The target was a bacterial LexA repressor DNA-binding domain-containing protein.

Target sequence: MKPPYTERQGQFLAYLYQYSLLNGCAPSEADMQQFFQVTPPTVHQMVLTLERRGFIRRVPGQARSITLTVPPESLPSLRRPQDRASKQEI

Starting nanobody sequence: EVQLVESGGGLVQPGGSLTLSCAASGSTSPINVGAWYRQAPGKKRELVAGILSNDITMYADSVKGRFTISRDNAKNSVYLQMNSLRAEDTAVYYCAVTLYADLRRLHWGQGTLVTVSS

Backbone model:
């Protein structure tokens, strides 16, 4: 069976989970912008998409309110952003 | 029974360095996410550093450039290198991890005291 979410959606969900586990609260959209190296509109559109697809819940207008509805065991491993991570010496 | 064994705490002068270690024992499951927290007397426990499942790290602003979190999955261990220590770094430091066998919660160590004093 294929996962119900796209690969990119899965990466956002995995980050949301791991961040929340460590910090006790959801990441802000700015945290997501920095982690994924994407623009504010891109992050916001992703959040709306994940909510529409039923993968998260949130309280509109309340920062750091995102909660996941998918089981953590189904989430993919995180990978680094391709263009910045691949150009650096590991 | 998973047990986290912390070590490396102690007394150090300002400007000094310490390396904290945390080993997960009693489980064959690899560490997924690791972190170090600290709690000073009368203060809330705070996240000092975290390392995600892809080895990307995050740090509290107060320790950026001075502390480095790392891990060794072969030893099922997480480390915190602390440099340029200051009096305000004095706290009990706690290791916390998730294991791939139990992704829903953090497992906590007992804590190790770090004292930075002249």
């Amino acid at each position: 069976m294929k996962p119900p979410y796209t690969e990119r959606q899965g990466q956002f969900l995995a980050y949301l989970y791991q961040y929340s586990l460590l910090n006790g609260c959801a990441p802000s959209e700015a945290d997501m912008q920095q982690f994924f190296q994407v623009t504010p509109p891109t992050v916001h559109q992703m959040v709306l998409t994940l909510e529409r697809r039923g993968f998260i819940r949130r309280v509109p207008g309340q920062a750091r309110s995102i909660t996941l509805t998918v089981p953590p065991e189904s989430l993919p491993s995180l990978r680094r952003p391709q263009d910045r991570a691949s150009k650096q010496e590991i | 029974e998973v047990q986290l064994v912390e070590s490396g705490g102690g007394l150090v002068q300002p400007g000094g360095s310490l390396t904290l270690s945390c080993a997960a024992s009693g489980s064959t499951s690899p560490i997924n996410v690791g972190a170090w927290y600290r709690q000073a007397p009368g203060k809330k426990r705070e996240l000092v550093a975290g390392i995600l499942s892809n080895d990307i790290t995050m740090y509290a602003d107060s320790v950026k450039g001075r502390f480095t979190i790392s891990r060794d999955n072969a030893k099922n261990s997480v480390y915190l290198q602390m440099n340029s220590l200051r009096a305000e770094d004095t706290a009990v430091y706690y290791c916390a991890v998730t294991l791939y066998a139990d992704l829903r919660r953090l497992h906590w160590g007992q804590g190790t005291l770090v004292t930075v004093s002249s």

Every structure and every change in binding described here was predicted by computation, not measured.

## Step 1: I51L

Scoring I51L suggested essentially unchanged binding to the target. Ile51 sat in the binder's CDR2, with residues numbered sequentially along each chain, and it only grazed the target's Leu22. Leucine made no lasting contact, although the binder's nearby Ser53 gained a hydrogen bond to the backbone of target Leu78. The starting design remained our baseline, the best design so far.

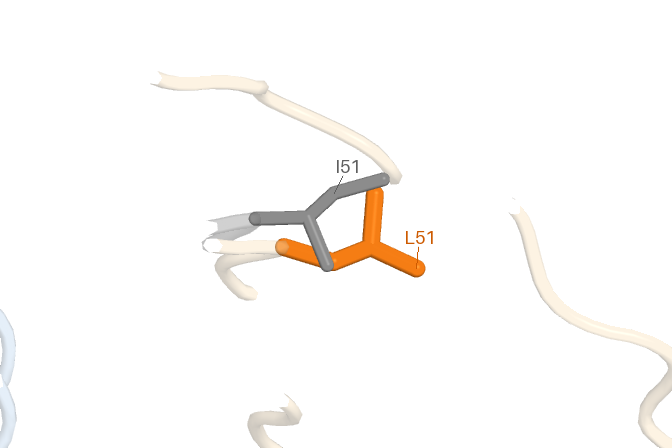
I51L, with the old side chain gray and the new one orange; target residues are blue in close-ups, but none is near enough to appear here. Only one of the repeated predictions is pictured each time, with dashes for its possible hydrogen bonds; some don't hold up in repeat predictions, and the text doesn't count them.

## Step 2: N54Y

Following N54Y, the complex was predicted to be less stable. In CDR2, Asn54 had rested against the target's loop residues Leu78 and Arg79, whereas tyrosine lay against Ser77. Among other shifts, the binder's Leu52 traded target Tyr15 and Phe35 for Leu22. The bulky ring may have unsettled the fit of CDR2, and it was not kept.

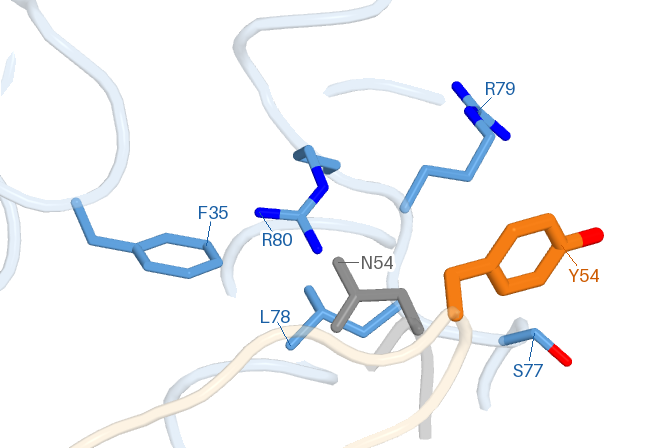
N54Y, shown with target Phe35 and Ser77 through Arg80.

## Step 3: M58L

With M58L, the binder was modified further along CDR2, and its predicted affinity fell. Met58 had brushed the target's Tyr19, Leu22 and Asn23, while leucine reached only Leu22. Perhaps a long, flexible side chain followed this helical surface better than a branched one, though such faint contacts were thin evidence. Methionine stayed.

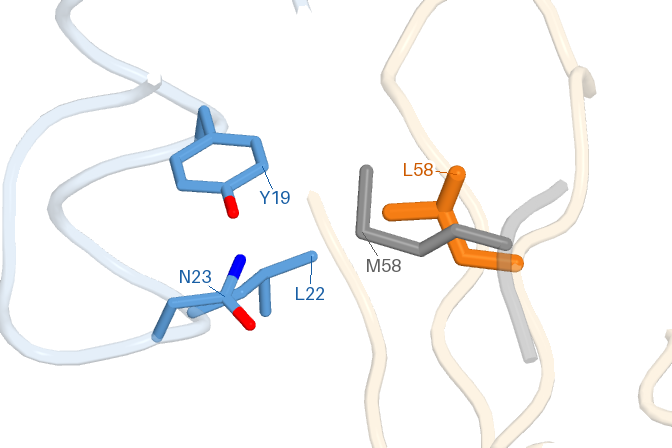
M58L beside target Tyr19, Leu22 and Asn23.

## Step 4: I56H

On this prediction, I56H would make binding stronger. Ile56 in CDR2 had touched the target's Phe35 and Arg80, and histidine kept only Phe35. Meanwhile, the binder's Met58 settled against target Leu22, and its Leu52 left Phe35. A flat, polar ring may have suited a site bordered by aromatic and charged residues better than a purely hydrophobic side chain did. I56H entered the baseline.

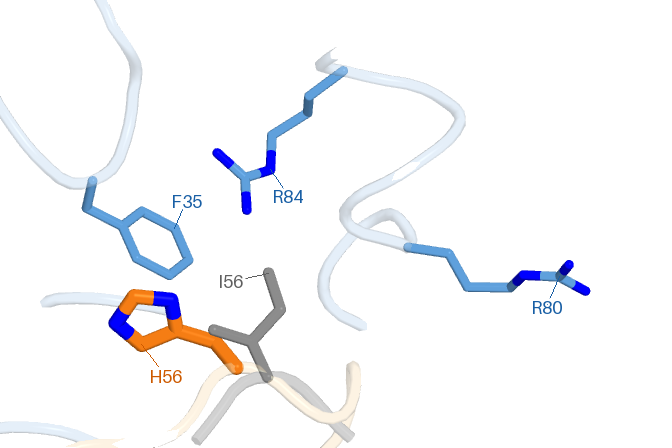
I56H with target Phe35, Arg80 and Arg84.

## Step 5: N54L

Scoring N54L suggested much poorer binding. In this baseline, Asn54 touched the target's Leu78 and Arg79 and also hydrogen-bonded to the Arg79 backbone. Leucine touched both residues and added Pro81, but could not supply the hydrogen bond. Placing a hydrophobic group against polar backbone was plausibly costly despite the extra contact, and the mutation was dropped.

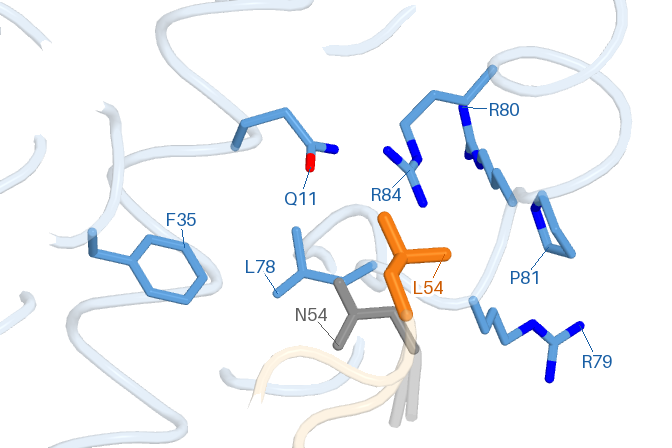
N54L among target residues including Phe35 and Leu78 through Pro81.

## Step 6: S53T

Following S53T, the modelled complex was about equally stable. Ser53 in CDR2 had hydrogen-bonded to the target's Gln18 through both backbone and side chain. Threonine, which also carries a hydroxyl, preserved those bonds, pressed against Gln18 and added a hydrogen bond to the backbone of target Leu78. These additions brought no clear benefit, so the baseline kept serine.

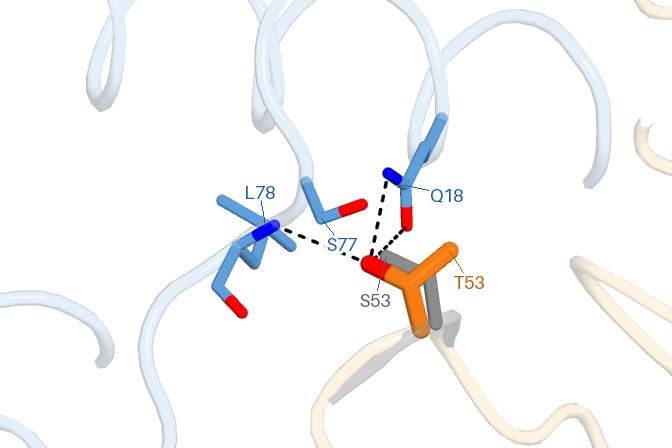
S53T with target Gln18, Ser77 and Leu78.

## Step 7: N54G

Through N54G the binder lost a side chain, and its predicted affinity rose. Glycine gave up the hydrogen bond to target Arg79 and only skimmed that loop. Next door, however, the binder's Ser53 gained contact with target Ser77 and a hydrogen bond to the Leu78 backbone. Taken with the tyrosine and leucine results, this suggested that position 54 benefited from space or backbone freedom. N54G joined I56H in the baseline.

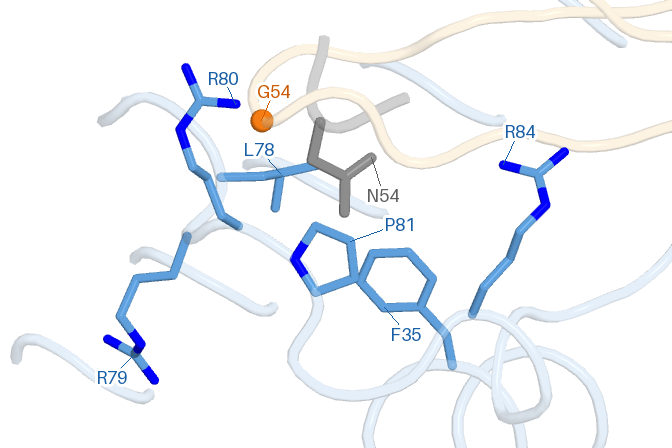
N54G with target Phe35, Leu78 through Pro81, and Arg84.

## Step 8: G54P

G54P, on this prediction, would make binding far weaker. Proline made only a glancing contact with target Arg80, the binder shifted on the target, and its Ser53 lost both hydrogen bonds to target Gln18. Proline restricts the backbone where glycine frees it, so CDR2 probably could no longer take the shape that supported those bonds. Glycine stayed.

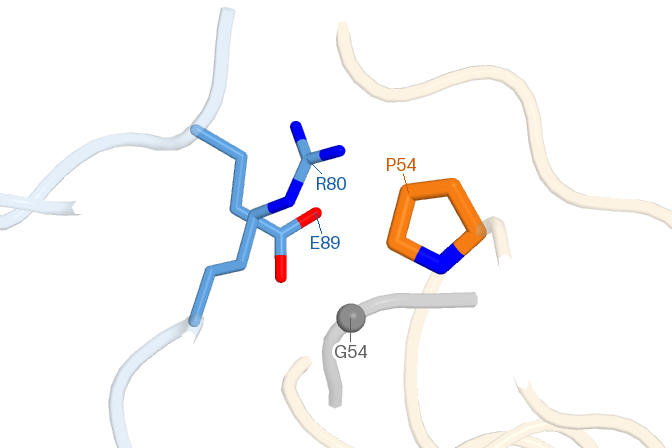
G54P near target Arg80 and Glu89, with the old binder laid onto the new pose.

## Step 9: D55F

Scoring D55F pointed to much poorer binding. Asp55 in CDR2 had no stable partner on the target, while phenylalanine reached Phe35, Arg80 and Pro81. But the binder moved, and target Gln18 lost its contact with binder Leu52 and its hydrogen bond to the Ser53 backbone. The new hydrophobic contacts apparently came at the expense of the existing fit. Aspartate was retained.

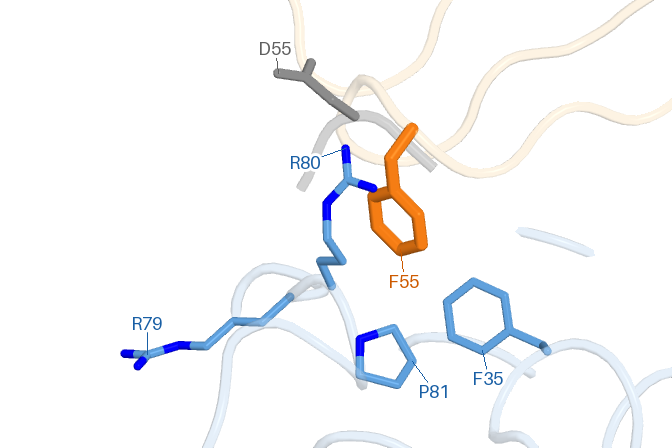
D55F with target Phe35, Arg79, Arg80 and Pro81.

## Step 10: S53T

Following S53T, now made beside Gly54, the complex was predicted to be more stable. Threonine kept serine's hydrogen bonds to target Gln18 and the Leu78 backbone, along with its Ser77 contact, and added packing against Gln18.

Recall that this same mutation had been neutral beside Asn54. Glycine may have let the loop accommodate the extra methyl group more comfortably, a reminder that a mutation's effect can depend on its neighbours. S53T was carried forward.

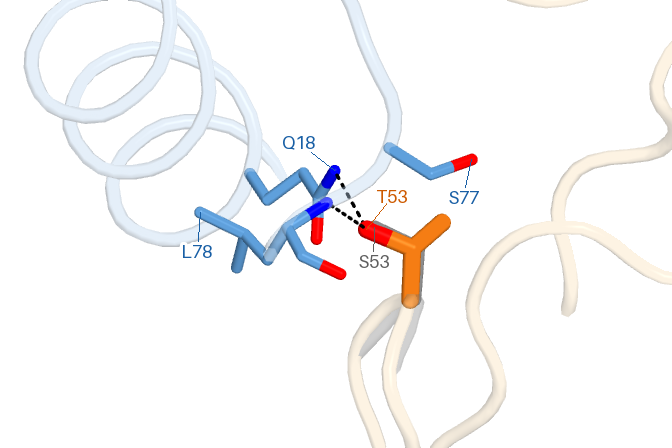
S53T, again shown with target Gln18, Ser77 and Leu78.

## Step 11: M58F

When the binder was modified through M58F, its computed affinity fell. Methionine's light contacts with target Tyr19, Leu22 and Asn23 gave way to firmer packing against Leu22 alone. Both leucine and phenylalanine had now narrowed this position's reach and fared worse, hinting that methionine's flexibility was useful. The baseline was unchanged.

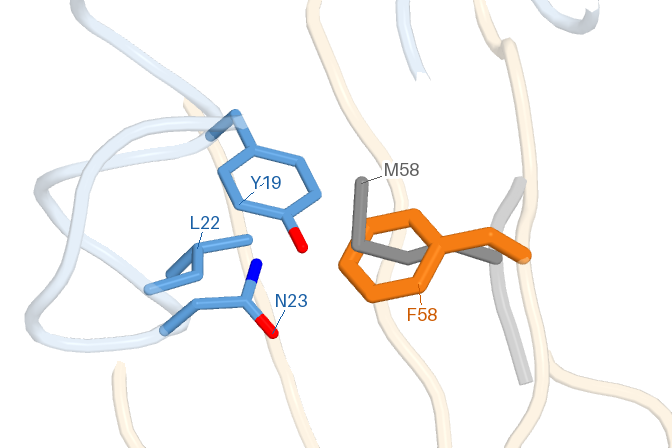
M58F beside target Tyr19, Leu22 and Asn23.

## Step 12: L52K

On this prediction, L52K would weaken binding greatly. Leu52 in CDR2 had nestled against the target's Tyr15, Gln18 and Leu78. The lysine variant could not be placed reliably on the target, so we had no new contacts to interpret. The cost of burying a charge in a largely hydrophobic patch was a likely explanation. Leucine stayed.

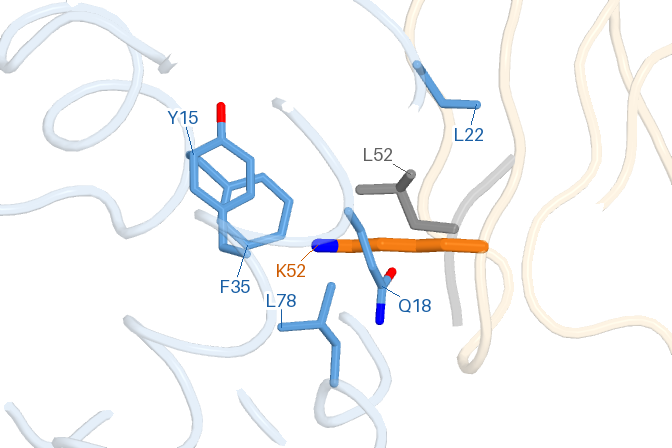
L52K laid onto the earlier design's pose, with target Tyr15, Gln18, Leu22, Phe35 and Leu78.

## Step 13: L103W

Scoring L103W suggested poorer binding. In CDR3, Leu103 had touched the target's Glu73 and hydrogen-bonded through its own backbone to Tyr17. Tryptophan preserved both interactions and also lay against target Tyr17 and Gln18. The contacts did not explain the decline, and the mutation was set aside.

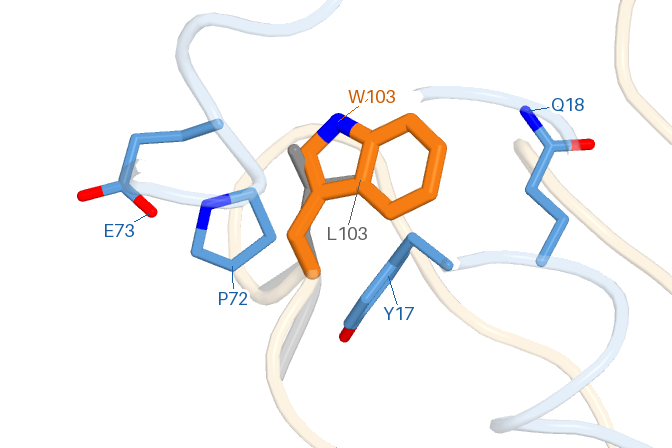
L103W with target Tyr17, Gln18, Pro72 and Glu73.

## Step 14: L52F

Following L52F, the modelled complex was less stable. Phenylalanine kept leucine's contacts with target Tyr15, Gln18 and Leu78 and extended to Leu22 and Phe35, so lost contacts could not account for the result. Together with lysine, it suggested a site that preferred a hydrophobic side chain of leucine's size and shape. The baseline kept Leu52.

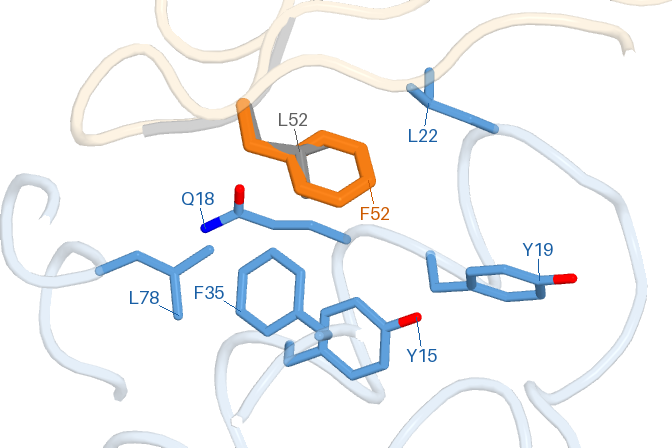
L52F among target Tyr15, Gln18, Tyr19, Leu22, Phe35 and Leu78.

## Step 15: N32Y

With N32Y, the binder was modified in CDR1, and its predicted affinity rose. Asn32 had made no consistent contact with the target. Tyrosine lay against Tyr17, Gln18 and Leu21 on the target helix and hydrogen-bonded to Gln18. A ring that could cover surface while carrying a polar hydroxyl seemed to suit this mixed patch, even though the binder's Leu106 lost touch with Leu21. N32Y entered the baseline.

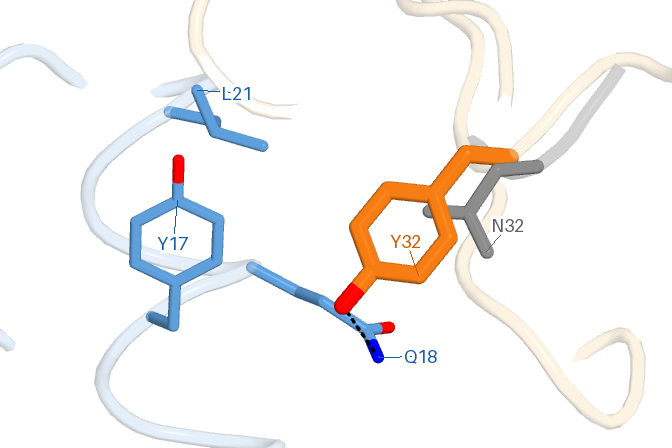
N32Y with target Tyr17, Gln18 and Leu21.

## Step 16: T53Y

T53Y was predicted to make binding far weaker. Tyrosine still hydrogen-bonded through its backbone to target Gln18 and Leu78, and it touched Pro76 and Ser77. But threonine's side-chain hydrogen bond and packing with Gln18 disappeared, as did the bond from binder Tyr32 to Gln18. Serine and threonine hold their hydroxyl close to the backbone, and tyrosine presumably carried it too far out. Threonine stayed.

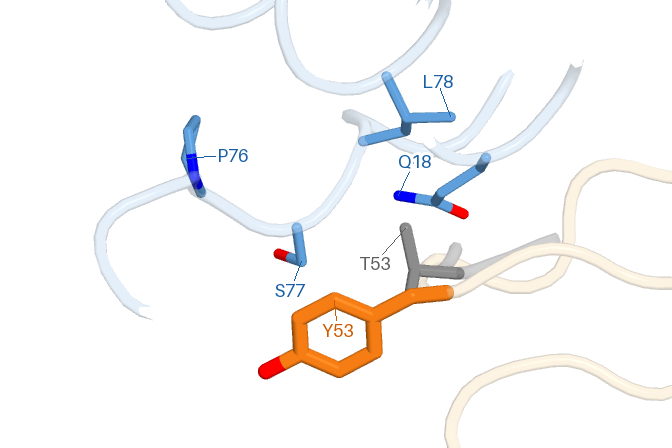
T53Y with target Gln18, Pro76, Ser77 and Leu78.

## Step 17: G34L

Scoring G34L suggested little change in binding. Glycine and leucine at this CDR1 position both made only marginal contact with target Leu22. The added side chain seemed to lie mostly outside the interface, and the baseline kept Gly34.

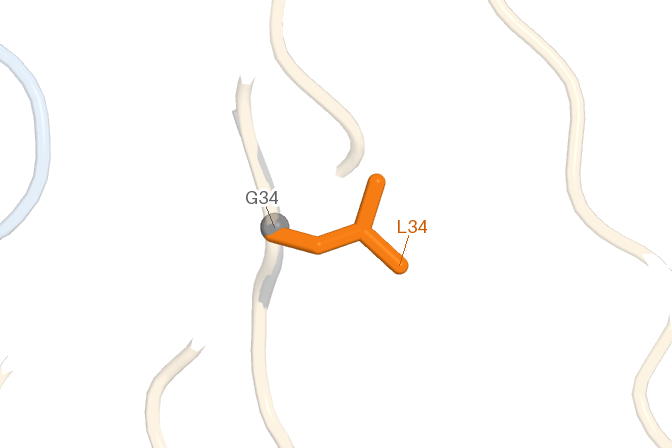
G34L, with no target residue close enough to be drawn.

## Step 18: V33P

Following V33P, the complex was predicted to be much less stable. Val33 in CDR1 had rested on target Gln18 and Leu22, and proline kept both while adding Leu21. Its neighbour Tyr32, however, lost its packing against target Tyr17 and Gln18 and its hydrogen bond to Gln18. Proline's constrained backbone may have pulled that tyrosine out of position. Valine was retained.

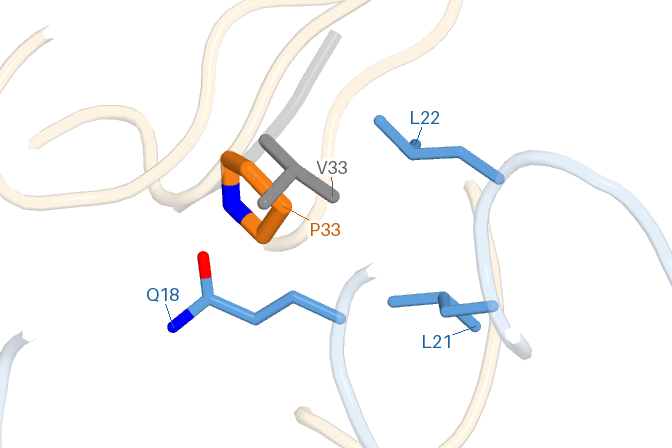
V33P with target Gln18, Leu21 and Leu22.

## The final design and what the target favoured

The best design carried N32Y+S53T+N54G+I56H. It was predicted to bind far better than the start, and its interface was modelled with confidence.

Final sequence: EVQLVESGGGLVQPGGSLTLSCAASGSTSPIYVGAWYRQAPGKKRELVAGILTGDHTMYADSVKGRFTISRDNAKNSVYLQMNSLRAEDTAVYYCAVTLYADLRRLHWGQGTLVTVSS

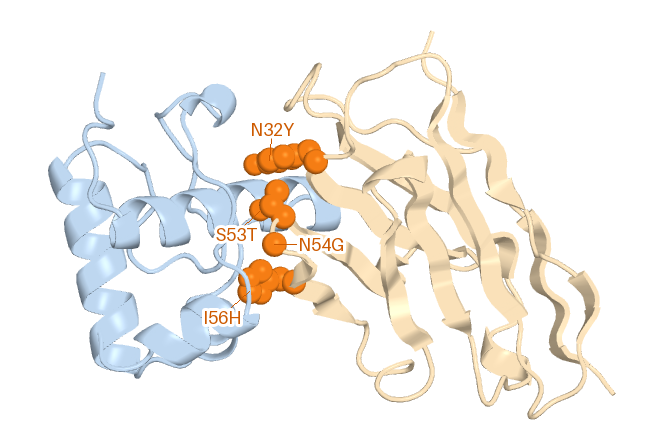
The whole final complex, with the target pale blue, the binder pale orange and the side chains that differ from the start as orange spheres.

So what did this target want from a binder? Along its helix from Tyr15 to Leu22, the predictions favoured hydrogen bonds to Gln18 surrounded by close packing. On the binder, that meant tyrosine at 32, a short hydroxyl-bearing side chain at 53, and modest hydrophobic residues at 33 and 52. The binder's Ala35 and Thr98 covered target Leu22 and Leu21, respectively, while framework Tyr37 hydrogen-bonded to the Leu22 backbone.

Facing the target loop from Ser77 to Pro81, they favoured glycine at 54 and histidine at 56, which in the final model touched target Phe35, Leu78 and Pro81 and hydrogen-bonded to the Arg79 backbone. In CDR3, Leu103 supplied a backbone hydrogen bond to target Tyr17, and positively charged Arg104 formed a salt bridge with target Glu73.

The predictions argued against proline at binder positions 33 or 54, lysine at 52, large aromatic rings at 52 through 55 or at 103, and leucine or phenylalanine in place of Met58. Above all, they favoured preserving the fit around the target's Gln18 over simply touching more of its surface.